# Substitutions in a minibinder against a Dyadobacter 3-hydroxyacyl-ACP dehydratase

A phenylalanine marks the site on this target, a 3-hydroxyacyl-ACP dehydratase from Dyadobacter. It sits on a strand whose backbone is available for pairing, near nonpolar helical residues and several arginines and lysines. The 71-residue binder meets this surface with its third strand, a loop and its helix. All structures and binding outcomes described here come from computation, and none from experiment.

Target sequence: MIVSSKNFKYIVKIMPQELYQIKNIVLVDGQLVSEVWVNAGHSVFEGHFPGSPVTPGVMQLQMVRDILSAYLAKPLRLKSLRTCKFLEVMNPASSPAMTITIRYKEEHEIEVTASGKGNDAIFFKMQATYA

Starting binder sequence: MRRRRFRLRADGAIIDIEVLINDKTGAYRLLDLTYTPLPGSDDDGDEDDIELIIETATRFMNYVRDLIRNQ

A model of the two together, with the target as the first chain:
Amino acid sequence: MIVSSKNFKYIVKIMPQELYQIKNIVLVDGQLVSEVWVNAGHSVFEGHFPGSPVTPGVMQLQMVRDILSAYLAKPLRLKSLRTCKFLEVMNPASSPAMTITIRYKEEHEIEVTASGKGNDAIFFKMQATYA
Amino acid sequence: MRRRRFRLRADGAIIDIEVLINDKTGAYRLLDLTYTPLPGSDDDGDEDDIELIIETATRFMNYVRDLIRNQ
Repeated sequence: MIVSSKNFKYIVKIMPQELYQIKNIVLVDGQLVSEVWVNAGHSVFEGHFPGSPVTPGVMQLQMVRDILSAYLAKPLRLKSLRTCKFLEVMNPASSPAMTITIRYKEEHEIEVTASGKGNDAIFFKMQATYA
Repeated sequence: MRRRRFRLRADGAIIDIEVLINDKTGAYRLLDLTYTPLPGSDDDGDEDDIELIIETATRFMNYVRDLIRNQ
């Protein structure tokens, strides 16, 4: 019997240009669930204006890759992004935490369906293939 | 604000961008992003695909915004 989720301690990933911190990764009912804290004081969030939405939004794509890579203990390369919809805009000053849920199937490539949520908001949904 | 869709051809891939954009100021909000590799492209894993997508989309939307602002 393989019990992967129960041995997964909190993973703290500290980056030199820290924009976010993955607090944990837990396998629940066949899905990876991860709490991510976003650094509201980082300069990238200045001018959260319609004119610069790409940077904050695409950061969520990086979160998904980082979580899955840490869980699988291997580097991942995005092969295709079939969909990625940005629904609500995340404002880390009012709600710095996001819960990311990842479902994946590992065959020749890794098929991923993921979403990110906060208090009463869904920030994004995506489907992608990694190698 | 209006919905607009753009399709970009990067080396070896197609990037589709959908935005809600103000046609008077060029301010925009990203709604949808896709990245589709082309068959037979040289995608041998030497590239950081996420960073390529971010850079390409950002440069293009800034260019669109600048065009609108220079009207």

Each step makes one substitution in the template, meaning the best binder so far, and is judged against it.

1. Histidine goes in place of Ile54, a binder helix residue that rests against target Val58 and Gln62. Computed binding goes down sharply, and isoleucine stays. The variant cannot be placed reliably on the target, perhaps because a polar ring fits poorly against the nonpolar valine.

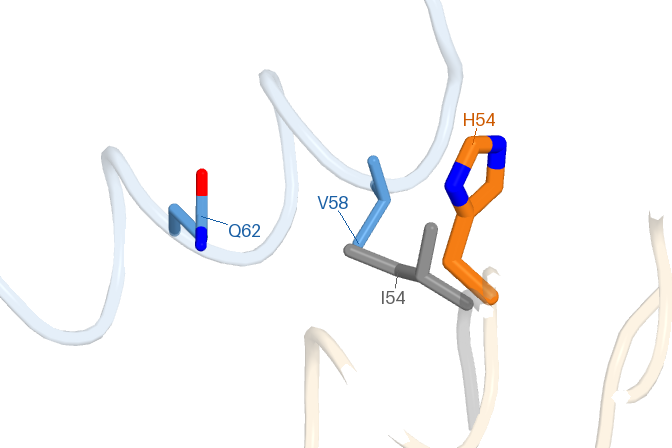
Histidine in place of Ile54, with the old side chain gray, the new one orange, and target Val58 and Gln62 blue. In every panel, a dashed line is a polar contact in that particular model; the description keeps to bonds found in a majority of the models.

2. Serine in place of Thr34 removes a methyl group from a strand residue lying against target Arg82. The result is a predicted gain, and Ser34 enters the template. Serine only grazes target Leu81 and Arg82, but binder Asp32 gains a hydrogen bond to target Thr83, and binder Ile50 reaches target Leu61. The smaller side chain may let its neighbours settle closer.

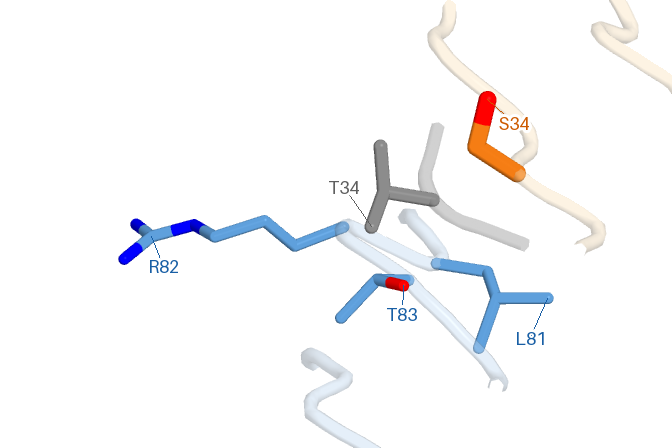
Serine in place of Thr34, beside target Leu81, Arg82 and Thr83.

3. Arginine in place of Glu55 reverses the charge of a helix residue that just brushes target Val12. This is predicted to strengthen binding and is carried forward. Arg55 makes no lasting contact, but the binder shifts. Its Asp48 takes over from Glu51 in a salt bridge to target Arg65, its Ala57 meets target Val54, and its Ile54 leaves target Gln62. The benefit therefore seems indirect.

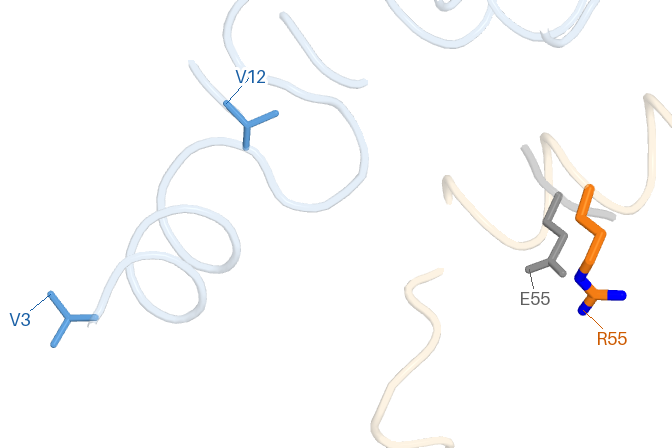
Arginine in place of Glu55, with target Val3 and Val12.

4. Lysine is tried in place of Leu30, the strand residue that leans on target Phe86. A large predicted loss follows, so the template keeps leucine. No dependable complex emerges, probably because a charge is costly to bury in this nonpolar patch.

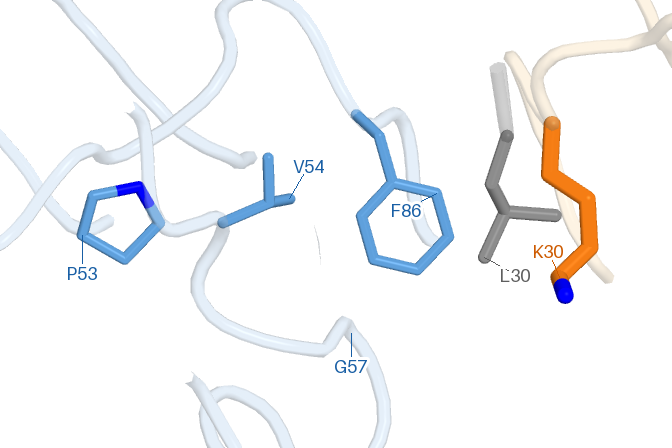
Lysine in place of Leu30, with target Pro53, Val54, Gly57 and Phe86.

5. This step puts valine in place of Arg29, a strand residue that hydrogen-bonds to the backbone of target Leu87 and touches target Val89. Computed binding is essentially unchanged, and arginine stays. Valine only skims Val89, which suggests that the hydrogen bond contributes little.

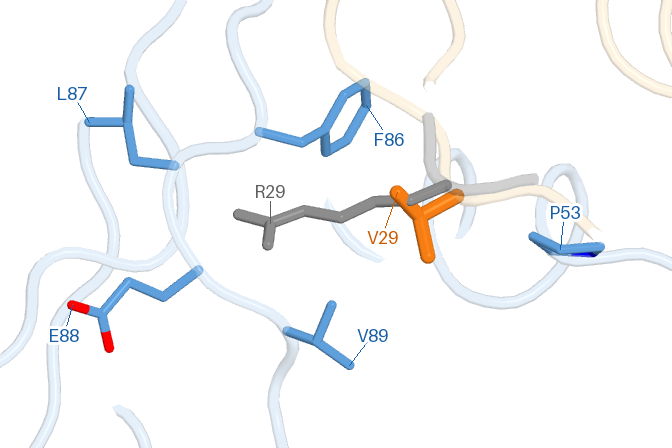
Valine in place of Arg29, near target Leu87, Glu88 and Val89.

6. Isoleucine goes in place of Leu33, a strand residue that contacts target Leu81 and pairs with the backbone of target Cys84. The substitution is predicted to be harmless but offers no advantage, and it is not kept. Isoleucine preserves the pairing and contacts target Phe86 instead of Leu81, so either nonpolar shape apparently serves.

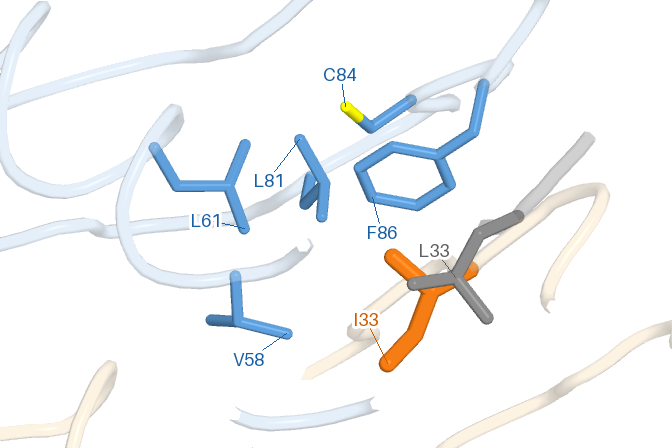
Isoleucine in place of Leu33, among target Leu81, Cys84 and Phe86.

7. Glutamine in place of Arg29 removes the charge from the binder residue that reaches target Leu87 and Val89. The predicted effect is neutral, leaving the template as it is. Glutamine lies against Val89 without the hydrogen bond to Leu87. As with valine, the arginine looks dispensable.

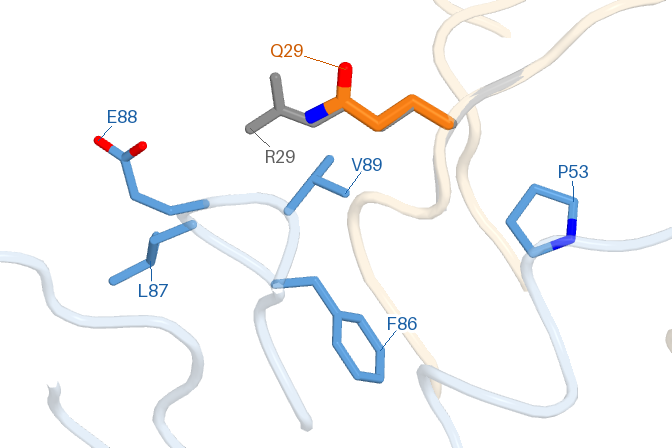
Glutamine in place of Arg29, near target Leu87, Glu88 and Val89.

8. The helix receives serine in place of Ile50, which sits against target Leu61, Gln62 and Arg65. This is predicted to weaken binding greatly and is set aside. Serine touches target Leu78 instead, while binder Ile54 regains target Gln62 and binder Ala57 loses target Val54. A small polar side chain probably cannot fill the space against the target helix.

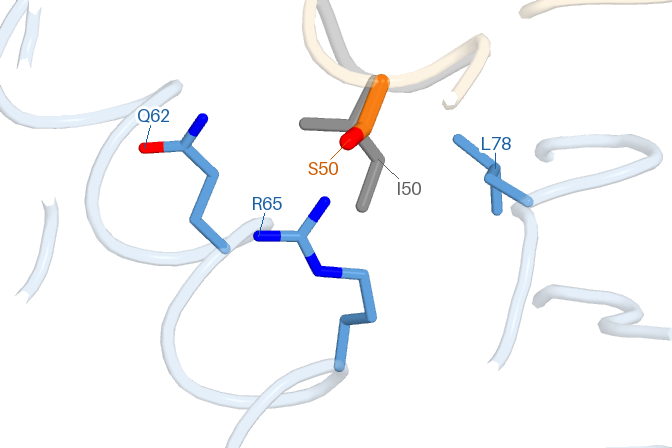
Serine in place of Ile50, with the old binder laid onto the new pose, beside target Gln62, Arg65 and Leu78.

9. Proline goes in place of Asp32, a strand residue with a hydrogen bond to target Thr83 and a salt bridge to target Lys85. Computed binding goes down steeply, and aspartate remains. The variant has no trustworthy bound arrangement. Proline cannot make either side-chain interaction, and its ring and missing amide hydrogen may also disrupt the strand.

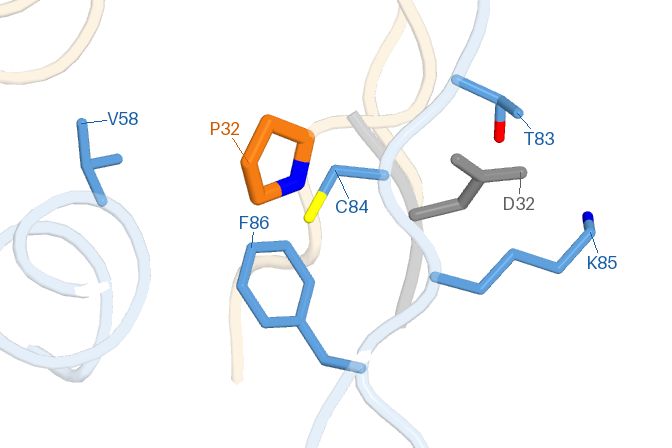
Proline in place of Asp32, with the variant laid onto the earlier pose, beside target Thr83, Cys84 and Lys85.

10. Leucine is tried in place of Asp49, which lies at the start of the binder helix and forms a salt bridge with target Arg77. The outcome is a predicted loss, and leucine is not kept. It trades the bridge for contact with target Leu78, while binder Pro37 and Ala57 lose target Lys79 and Val54, respectively. Leucine may suit the start of a helix less well than aspartate does.

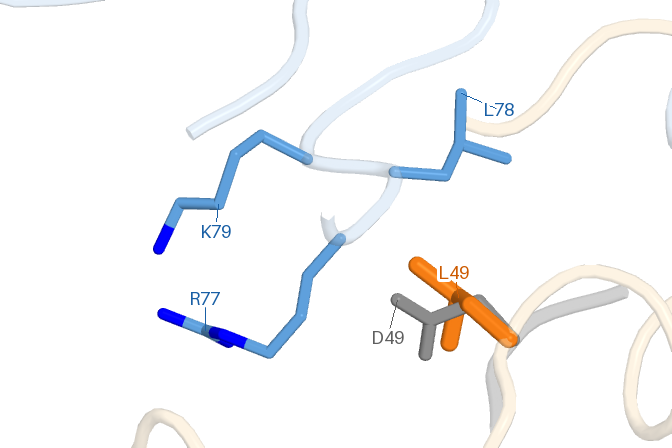
Leucine in place of Asp49, with target Arg77, Leu78 and Lys79.

11. Isoleucine in place of Leu30 moves the branch point of the binder side chain resting on target Phe86. It is predicted to be harmful, so leucine stays. The Phe86 contact survives and the binder helix gains contacts with target Val54 and Leu61. However, binder Tyr28 loses target Pro53 and Val54, and binder Leu33 loses target Leu81. Shape seems to matter here as well as nonpolar character.

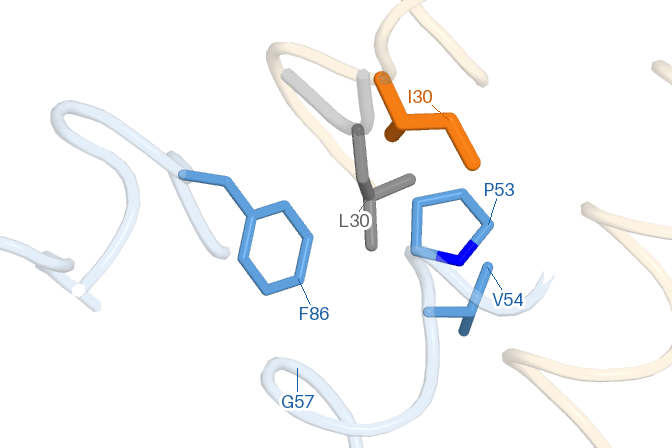
Isoleucine in place of Leu30, with target Pro53, Val54, Gly57 and Phe86.

12. The strand takes valine in place of Tyr35, which lies over target Ser80 and pairs with the backbone of target Leu81. Computed binding goes down, and tyrosine is retained. Valine keeps the pairing, but its side chain meets Leu81 instead of Ser80. It likely covers less of the target strand than the broad ring does.

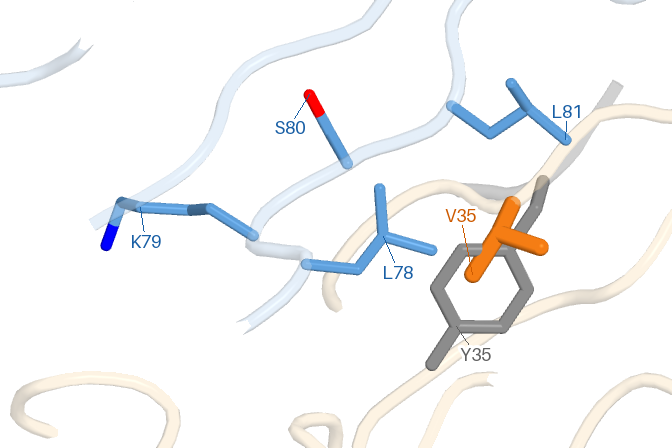
Valine in place of Tyr35, along target Leu78, Lys79, Ser80 and Leu81.

13. Asparagine in place of Asp42 neutralizes a binder loop residue that has no persistent target contact. Predicted binding holds level, and the template is unchanged. Asparagine finds no partner either, so this particular charge appears unimportant.

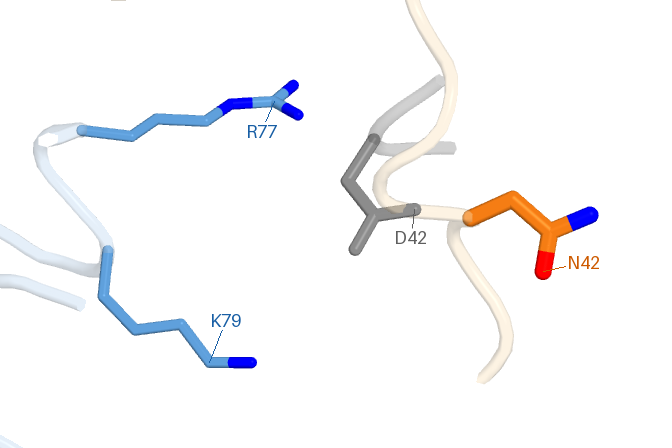
Asparagine in place of Asp42, with target Arg77 and Lys79.

14. Tyrosine goes in place of Leu31, a strand residue whose backbone pairs with that of target Phe86. The substitution is predicted to weaken binding and is dropped. The pairing persists, but the binder moves. Its Arg29 gains a hydrogen bond to the Phe86 backbone, its Asp32 presses against target Lys85, and its Tyr28 leaves target Val54. The bulkier ring may force a less favorable seating.

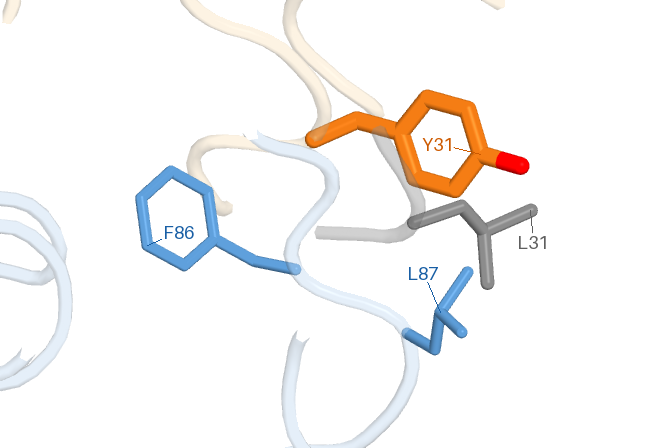
Tyrosine in place of Leu31, beside target Phe86 and Leu87.

15. Proline is tried in place of Asp49, the helix residue salt-bridged to target Arg77. Computed binding goes up, and Pro49 joins the template. Its ring nestles against target Arg77 and Leu78, and the backbone of binder Glu47 gains a hydrogen bond to Arg77. Leucine also reaches Leu78 yet fares worse, so the advantage plausibly comes from proline's fit in the first turn of a helix, where it may steady the preceding loop.

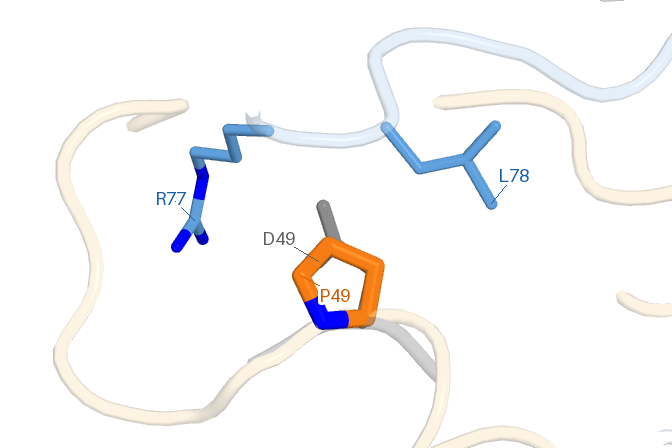
Proline in place of Asp49, beside target Arg77 and Leu78.

16. Aspartate in place of Leu33 brings a negative charge to the strand position that touches target Leu81 and pairs with target Cys84. The predicted loss is large, and leucine stays. No reliable complex is obtained, likely because a carboxylate gives up its water poorly in nonpolar surroundings.

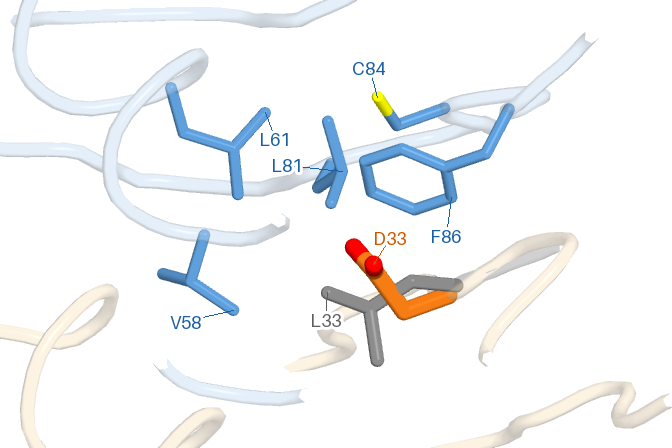
Aspartate in place of Leu33, with the variant laid onto the earlier pose, among target Leu81, Cys84 and Phe86.

17. Lysine in place of Leu33 sets a positive charge beside the same target residues, Leu81 and Cys84. This is predicted to be very harmful and is not adopted. The binder again lacks a convincing placement. With isoleucine tolerated and both charges disfavored, the position appears to need a nonpolar side chain.

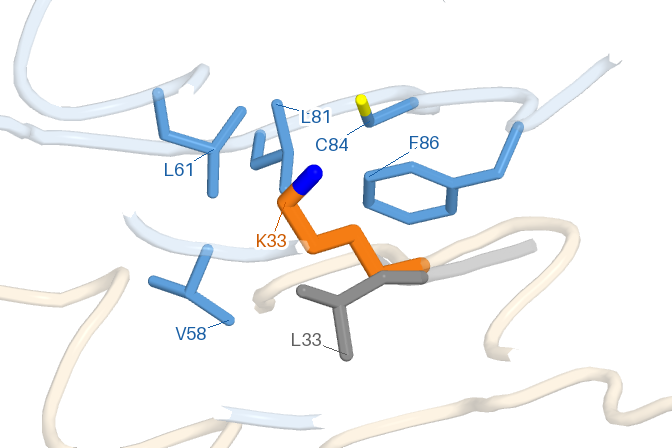
Lysine in place of Leu33, with the variant laid onto the earlier pose, among target Leu81, Cys84 and Phe86.

18. Glutamine goes in place of Gly45, a binder loop residue whose backbone hydrogen-bonds to target Arg77. Computed binding barely moves, and glycine remains. Glutamine only brushes Arg77, and binder Asp43 loses both its hydrogen bond to Arg77 and its salt bridge to target Lys79. These loop interactions seem to add little.

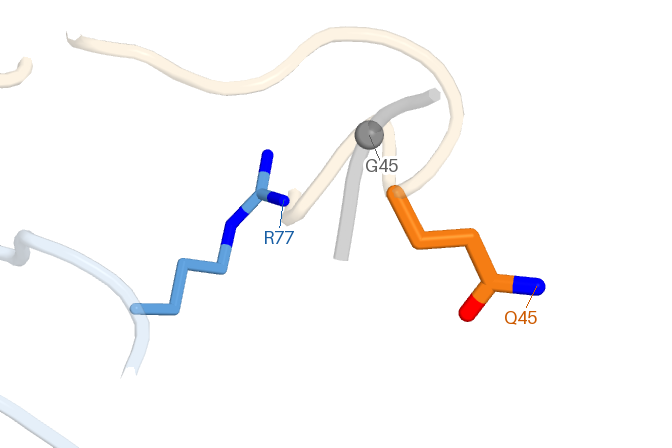
Glutamine in place of Gly45, near target Arg77.

The best design overall is the template from step 15, which carries Ser34, Pro49 and Arg55. Its predicted binding is far better than that of the starting binder, and its interface is modelled with confidence.

Final binder sequence: MRRRRFRLRADGAIIDIEVLINDKTGAYRLLDLSYTPLPGSDDDGDEDPIELIIRTATRFMNYVRDLIRNQ

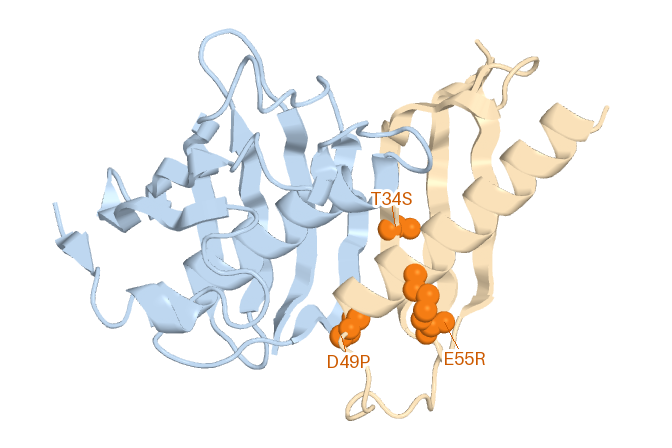
The whole final complex, with the target pale blue, the binder pale orange, and the side chains that differ from the start as orange spheres.

The predictions favor a binder strand whose backbone pairs, at positions 31, 33 and 35, with target Phe86, Cys84 and Leu81. Along that strand they prefer leucine at 30, leucine or isoleucine at 33, serine over threonine at 34, and tyrosine over valine at 35. Binder Asp32 supplies polar contacts to target Thr83 and Lys85. On the binder helix, they favor proline at 49, nonpolar isoleucines at 50 and 54 against the target helix, and arginine over glutamate at 55.

Binder positions 29, 42 and 45 tolerate the substitutions tried. The predictions argue most strongly against lysine at 30, either charge at 33, polar residues at 50 or 54, and proline within the strand at 32. Isoleucine at 30, tyrosine at 31 and leucine at 49 also lower computed binding.